# Antibody Fv substitutions against an excisionase family protein

The target is an excisionase family DNA binding domain protein from Tsukamurella paurometabola.

Target sequence (residues cited without a prefix): MAHNSRLLSTSEAAKILAVSPRTINRWAAEGLIPAIQLPSGVRRFRLNDVVAVCASERETEPDEEKAQLPMAGKSER

Starting Fv (heavy chain H: and light chain L:, each numbered sequentially): VH: EVQLQQSGPELVKPGASVKVSCKASGYLRNVLGTYWVKQNHGESLEWIAYIQKFFRRIFYNQKFQGKATVTLDKSSSTAFMHLNSLTSEDSAVYYCARLGIDRQFWGQGTLVTVSA VL: QAVVTQESALTTSPGETVTLTCRSSTGADLWYHLVNWVQEKPDHLFSGLIGVLMNRLPGVPARFSGSLTGDKAVLTITGAQTEDEAIYFCALLSDKQMVFGGGTKLTVL

Predicted complex (target, then binder):
């Protein structure tokens, strides 16, 4: 529980997903990855949510900045 | 019940190339990616390459750039690793592994022996 | 470039609790490195133990548990068994890189 409860910065989430922080911010703004907005206005991410994106299926070979994520909660189970 | 089956041992001469295969026997859910690992005679593990499932992007350990090339054939669920310009320092057991959120799978290993 | 260190060898006895450590050599936080643990038994038999969410993987005995705080990941075996004699690796994945610890050889006498 304690490991999974700690929030990630945009930079940390970007490192896990191997994309730019700009891409993470774009996906959060589009609602494609759940984000938590702190009172300061910065975004944070739950590790479970970031790891779930890592496991999602992608079928194209696009530029990473233009890749489309599946909707949250639509991953195959 | 899912297993990773690697191709058999290779005995080759210096300067040769080898291609190691790694086939999954079933469907793999929640996989983060596929990677290749080198284990030298001394038991240490060295990462070679990682095939990220998300965009199927490939990241190499800088030490192995130019030495190793990895690919994934989605239709056959088979990953491949090609090692070129082999020397005796490349003699090792090579493993494929698939890292998932709630499971991990390891191949049985492929012994590569480079001998004059 | 995260580097981690593990004890090279540990000896324990059946029924004892033993902890294996995977620590960042620079003091860097391991939180976002997807730390996981792998067991190597004789004849190069590799199997996962603790997943990237510090979760025990299916089929792994309940005596195994993992935790992570700051720069240290810990694998705990509560009530070690003779069949737990093996080599234990921690592995990290972050920032397009993967790193293995040097492995801890656990002897159970």
């Amino acid at each position: 529980m304690a490991h999974n409860s700690r929030l990630l910065s945009t930079s940390e989430a970007a490192k896990i997903l191997a994309v730019s922080p700009r891409t993470i911010n774009r996906w959060a703004a589009e609602g494609l990855i759940p984000a938590i907005q702190l009172p300061s206005g910065v975004r944070r991410f739950r590790l479970n949510d970031v790891v779930a994106v890592c496991a999602s299926e992608r079928e194209t070979e696009p530029d990473e900045e233009k890749a489309q994520l599946p909707m949250a909660g639509k991953s195959e189970r | 019940e899912v297993q990773l089956q690697q191709s058999g041992p290779e005995l080759v001469k210096p300067g040769a190339s080898v291609k190691v295969s790694c086939k999954a026997s079933g469907y793999l859910r929640n996989v983060l990616g596929t990677y290749w690992v080198k284990q030298n005679h001394g038991e240490s593990l060295e990462w070679i390459a990682y095939i990220q499932k998300f965009f199927r992007r490939i990241f190499y350990n800088q030490k192995f750039q130019g030495k190793a090339t990895v690919t994934l054939d989605k239709s056959s669920s088979t990953a491949f690793m090609h090692l070129n310009s082999l020397t005796s320092e490349d003699s090792a057991v090579y493993y494929c592994a698939r890292l998932g959120i709630d499971r991990q799978f390891w191949g049985q290993g492929t012994l590569v022996t480079v001998s004059a | 470039q995260a580097v981690v260190t593990q004890e090279s060898a540990l000896t324990t006895s059946p029924g004892e609790t033993v902890t294996l450590t995977c620590r960042s050599s620079t003091g860097a936080d391991l939180w976002y490195h997807l730390v996981n643990w792998v067991q190597e038994k004789p004849d190069h038999l590799f199997s996962g133990l603790i997943g990237v969410l510090m979760n025990r993987l299916p089929g792994v005995p309940a005596r195994f548990s993992g935790s992570l705080t700051g720069d240290k990941a810990v694998l705990t075996i509560t009530g070690a068994q003779t069949e737990d004699e093996a080599i234990y690796f921690c592995a990290l994945l972050s920032d397009k890189q993967m790193v293995f610890g040097g492995g801890t050889k656990l002897t159970v006498l």

Every structure and outcome here is a computed prediction, and none comes from a laboratory measurement.

## H:F54I/L:L34I

With H:F54I/L:L34I, predicted binding deteriorates versus the starting design, which remains the incumbent. In CDR-H2, H:F54 lies against target W27, V53, R58 and L69, while L:L34 in CDR-L1 meets I16. The variant cannot be placed reliably, which suggests that hydrophobicity is not enough at one or both sites.

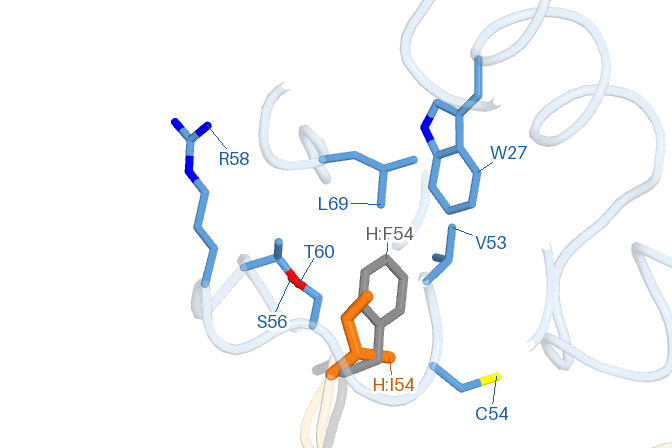
H:F54I near target W27, V53 and R58, with the old side chain gray, the new one orange and target residues blue. These views use one predicted model apiece and draw its polar contacts as dashes; the text counts only contacts that most of the models share.

## L:L34S/L:V52T/L:S94F

The call for L:L34S/L:V52T/L:S94F is that predicted binding is sharply down. No dependable pose emerges. Serine and threonine bring hydroxyls toward the nonpolar I16, L47 and V51, a plausible mismatch, while phenylalanine adds bulk where L:S94 only grazes K15.

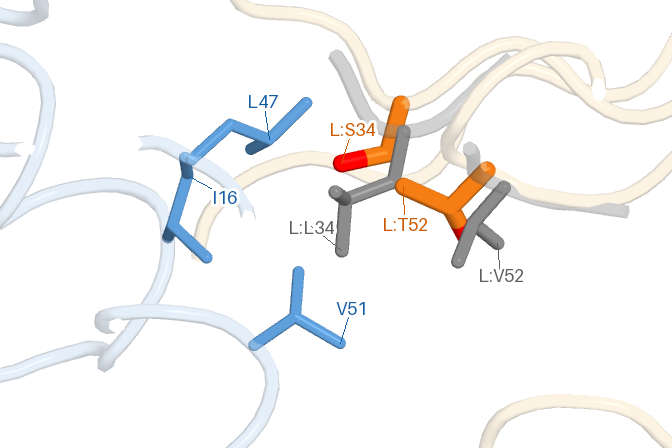
L:L34S/L:V52T overlaid on the incumbent's pose, near target I16, L47 and V51.

## H:F54Y/L:L34F/L:L53P/L:D95E

The short version for H:F54Y/L:L34F/L:L53P/L:D95E: much worse binding is expected. In the incumbent, L:L53 in CDR-L2 rests on L47 and N48, and L:D95 shares a backbone hydrogen bond with K15. Proline may distort its loop and the larger aromatics may crowd their sites, but no reliable pose settles the cause.

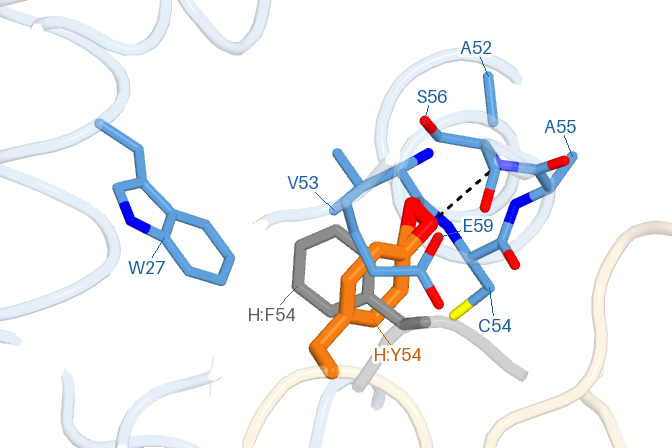
H:F54Y near target W27, V53 and C54.

## L:L34H/L:L53G

The L:L34H/L:L53G variant is predicted to bind far less tightly than the incumbent. Its placement is uncertain. It gives up leucines that touch I16 and L47, probably leaving that hydrophobic surface poorly covered.

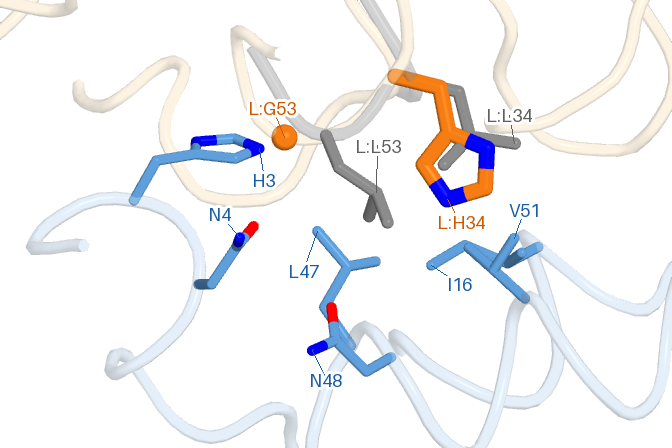
L:L34H/L:L53G overlaid on the incumbent's pose, near target I16, L47 and N48.

## H:R29K/L:Y32A/L:L57A

H:R29K/L:Y32A/L:L57A is predicted to leave the Fv better able to bind, and becomes the incumbent. In CDR-L1, L:A32 keeps tyrosine's contacts with E12 and I16 but loses K15, while neighboring L:W31 gains L47. Removing the ring may let the loop settle. The other two positions make no consistent target contact, though they could contribute indirectly.

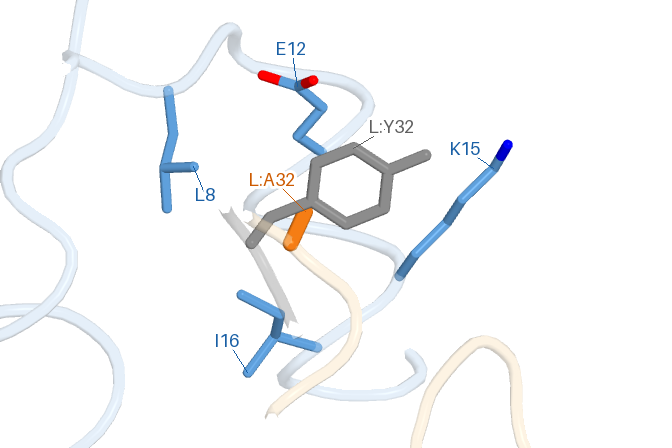
L:Y32A near target E12, K15 and I16.

## H:L28R/H:L32P/L:L34Y

There is reason to expect that H:L28R/H:L32P/L:L34Y makes binding much weaker. In the incumbent's CDR-H1, H:L32 covers V51, C54 and A55, whereas H:L28 has no lasting contact. Proline could bend this loop and tyrosine could crowd I16, although the variant's pose is unresolved.

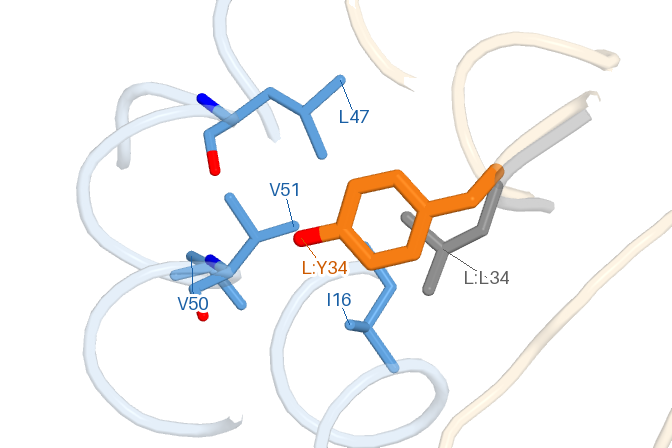
L:L34Y overlaid on the incumbent's pose, near target I16, L47 and V51.

## H:Y27V/L:A32D

With H:Y27V/L:A32D, predicted binding deteriorates steeply. No trustworthy pose results, but L:A32 sits against E12 and I16, where aspartate would plausibly meet both charge repulsion and a nonpolar neighbor. H:Y27 makes no regular target contact and may instead support CDR-H1.

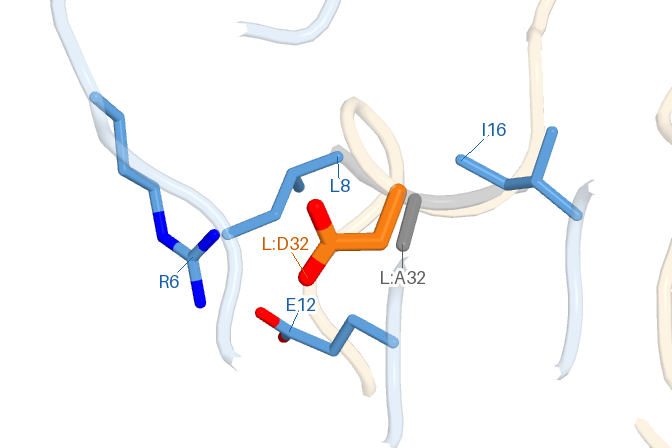
L:A32D overlaid on the incumbent's pose, near target E12 and I16.

## H:L32I/H:F55L/L:H33V/L:M98Y

The call for H:L32I/H:F55L/L:H33V/L:M98Y is that predicted binding is up, and all four substitutions carry forward. H:I32 retains only C54, and H:L55 merely brushes V19 and W27, where phenylalanine packs. L:V33 gains a hydrogen bond from its backbone to R6, while L:Y98 has no stable contact.

The pose also shifts. L:L34 reaches V51, L:A32 reaches K15, and L:D29 loses its salt bridge to R6. L:W31 leaves L47 and now bonds to R6 through its own backbone. The gain may reflect this overall reseating.

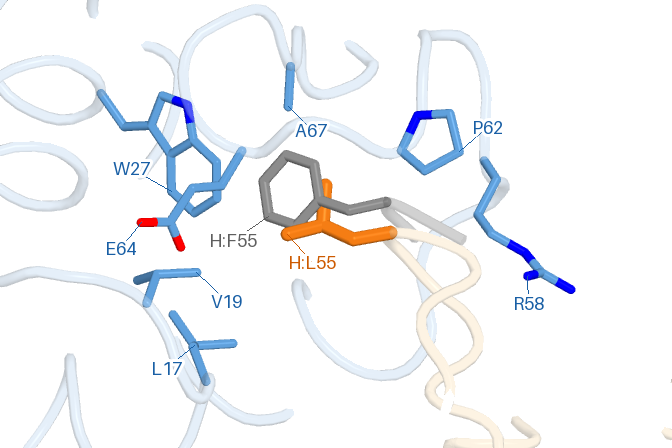
H:F55L near target V19, W27 and R58.

## H:Q52M/L:W31D/L:L34Y/L:K96M

The short version for H:Q52M/L:W31D/L:L34Y/L:K96M: far worse predicted binding. Methionine cannot reproduce the hydrogen bond from H:Q52 to the L17 backbone, and aspartate lacks the broad ring that L:W31 lays against R6, L8 and E12. With two further substitutions and no credible pose, the cost cannot be apportioned.

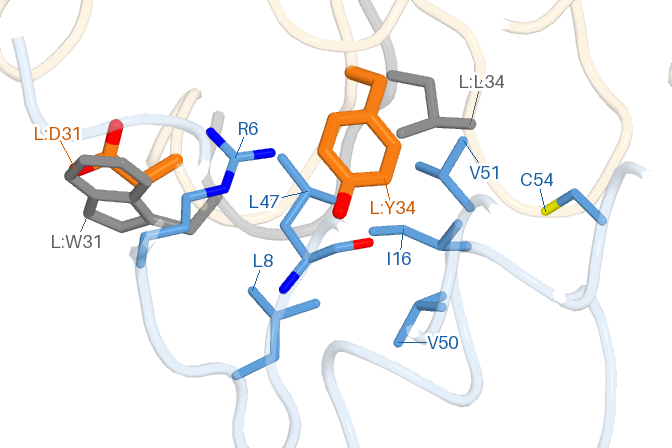
L:W31D/L:L34Y overlaid on the incumbent's pose, near target R6, L8 and I16.

## H:I32T/H:F54R/H:R57K/L:L53Y

The H:I32T/H:F54R/H:R57K/L:L53Y variant is expected to bind much less tightly. Its pose is uncertain, but arginine would bring charge to the site H:F54 occupies among L17, W27, V53 and C54. Lysine keeps the charge that H:R57 pairs with E64, yet may not match its hydrogen bonds to the L17 and A18 backbone.

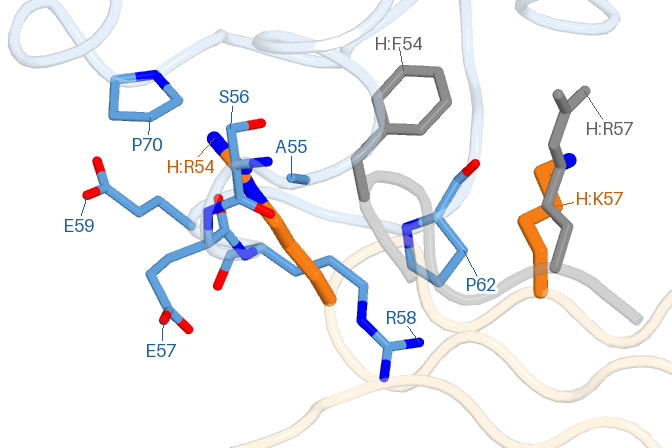
H:F54R/H:R57K overlaid on the incumbent's pose, near target E57, R58 and E59.

## H:I32R/L:L34R

H:I32R/L:L34R is predicted to leave the Fv far less able to bind. The original side chains cover C54, I16 and V51. Burying two long, charged residues there is probably costly, consistent with the lack of a settled pose.

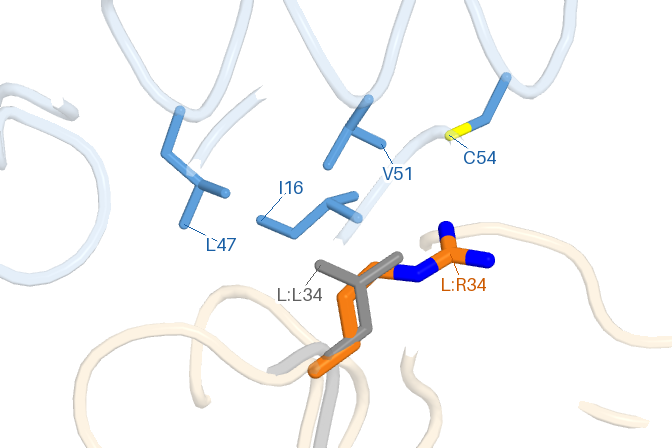
L:L34R overlaid on the incumbent's pose, near target I16, V51 and C54.

## H:N30D/H:I32L/L:L34T

There is reason to expect that H:N30D/H:I32L/L:L34T weakens binding greatly. H:D30 skims A55 as asparagine does, and H:L32 regains A55. However, L:T34 holds I16 without reaching V51, and L:A32 loses K15. The shorter, more polar threonine is a likely cause, though the new charge may also matter.

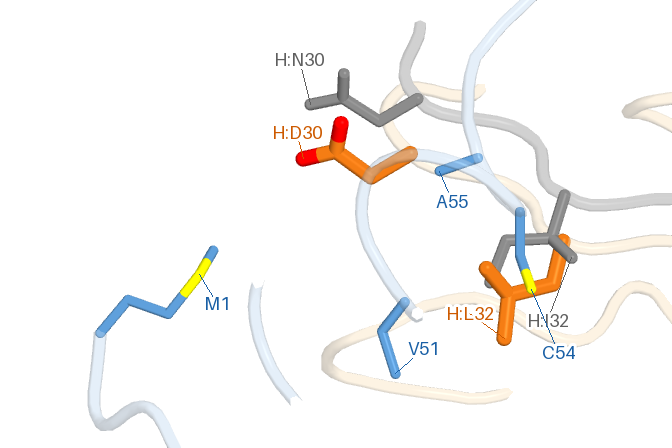
H:N30D/H:I32L near target V51, C54 and A55.

## L:L53V/L:D95G

With L:L53V/L:D95G, predicted binding holds about steady, and the incumbent stays. Valine still covers L47 and V51, and glycine preserves the backbone hydrogen bond with K15, which needs no side chain. L:V33 loses its bond to R6 without an evident net penalty.

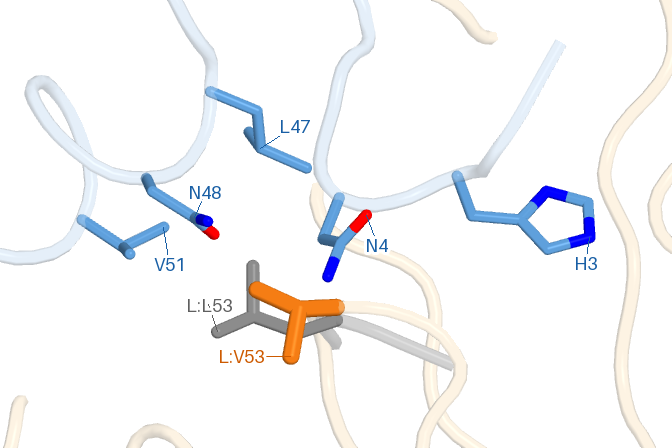
L:L53V near target L47, N48 and V51.

## L:A32G/L:M54G

The call for L:A32G/L:M54G is that predicted binding is up, making this the incumbent. L:G32 only grazes E12 and K15, where alanine packs. In CDR-L2, L:G54 trades methionine's packing on target H3 for a hydrogen bond from its own backbone, and elsewhere H:I32 gains A55. The glycines may let the loops approach more closely, but neither is tested alone.

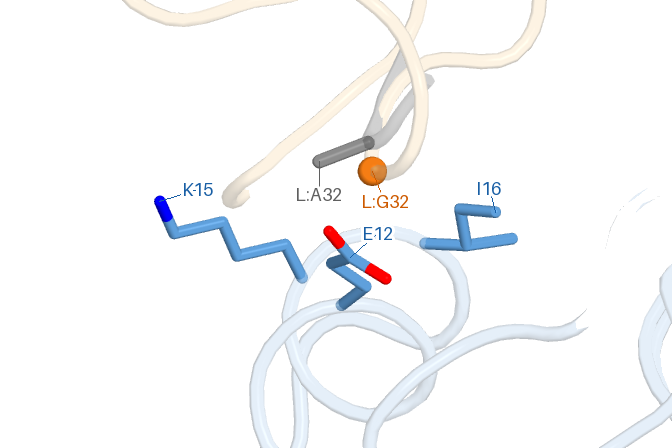
L:A32G near target E12, K15 and I16.

## L:G32L/L:K96Y

The short version for L:G32L/L:K96Y: much worse binding is predicted. Leucine presses on E12, and in CDR-L3 tyrosine exchanges the salt bridge with E65 for contact with A18. L:L30 loses its hydrogen bond to R6, and distant H:F54 loses L17 and its backbone bond with R58. Added bulk, lost charge or both may unseat the Fv.

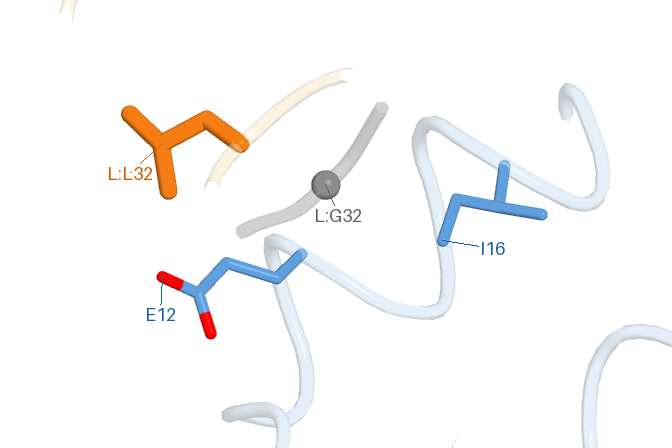
L:G32L near target E12 and I16.

## H:K53T/H:F54W/H:L55Y

As modelled, H:K53T/H:F54W/H:L55Y may well bind less tightly than the incumbent. Tryptophan adds S56, and tyrosine adds P62 and a hydrogen bond to the T60 backbone. Yet the bonds from H:K53 to A55 and from H:F54 to R58 disappear, and L:W31 leaves L8. The extra packing apparently fails to repay these losses.

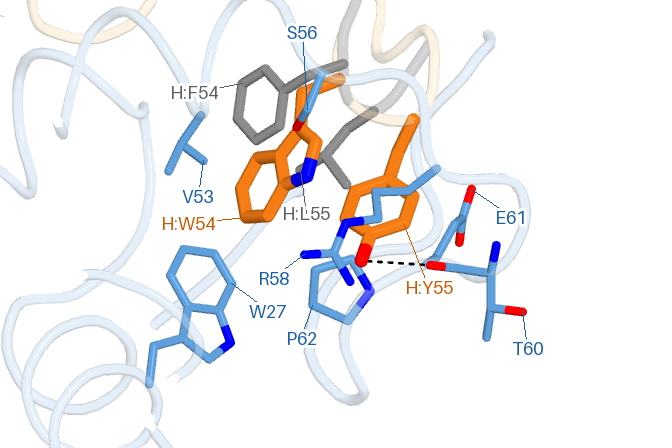
H:F54W/H:L55Y near target W27, R58 and T60.

## H:F54W/H:R56D/L:G51Y

H:F54W/H:R56D/L:G51Y is predicted to leave the Fv much less able to bind. Without a reliable pose, explanations are tentative. Tryptophan may again disturb the R58 backbone bond, aspartate may repel nearby E59, and tyrosine may not fit at a framework glycine that has no steady target contact.

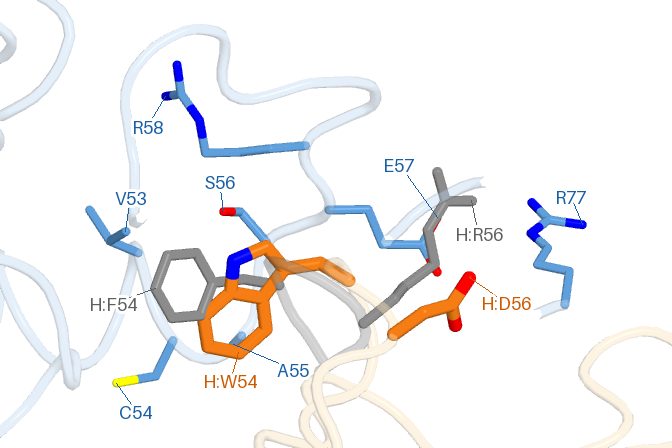
H:F54W/H:R56D overlaid on the incumbent's pose, near target V53, E57 and R58.

## The final design and what the target favors

The best design is the L:A32G/L:M54G variant, with a confidently modelled interface and far better predicted binding than the start. Altogether it carries H:R29K/H:L32I/H:F55L and L:Y32G/L:H33V/L:M54G/L:L57A/L:M98Y.

Final sequence: VH: EVQLQQSGPELVKPGASVKVSCKASGYLKNVIGTYWVKQNHGESLEWIAYIQKFLRRIFYNQKFQGKATVTLDKSSSTAFMHLNSLTSEDSAVYYCARLGIDRQFWGQGTLVTVSA VL: QAVVTQESALTTSPGETVTLTCRSSTGADLWGVLVNWVQEKPDHLFSGLIGVLGNRAPGVPARFSGSLTGDKAVLTITGAQTEDEAIYFCALLSDKQYVFGGGTKLTVL

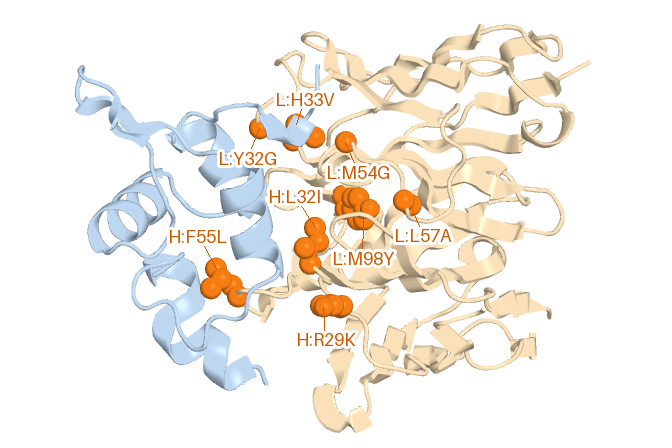
The final complex, with the target pale blue, the binder pale orange and side chains that differ from the start as orange spheres.

Because every variant combines substitutions, preferences at single positions are inferences. The predictions favor aliphatic residues over target I16, L47, V51 and C54: leucine at L:34, leucine or valine at L:53, and isoleucine or leucine at H:32. They also favor phenylalanine at H:54, against W27 and V53, and tryptophan at L:31, against R6 and L8. Every variant that replaces L:L34 or H:F54 fares worse, even when the swap is conservative.

Around this core, they favor keeping H:Q52, H:K53 and H:R57 for hydrogen bonds to the target backbone, with H:R57 and L:K96 supplying positive charge near E64 and E65. Small residues suit L:32 and L:54. The predictions argue against aspartate or leucine at L:32, proline at contacting loop positions, and polar, charged or larger aromatic replacements in the hydrophobic core.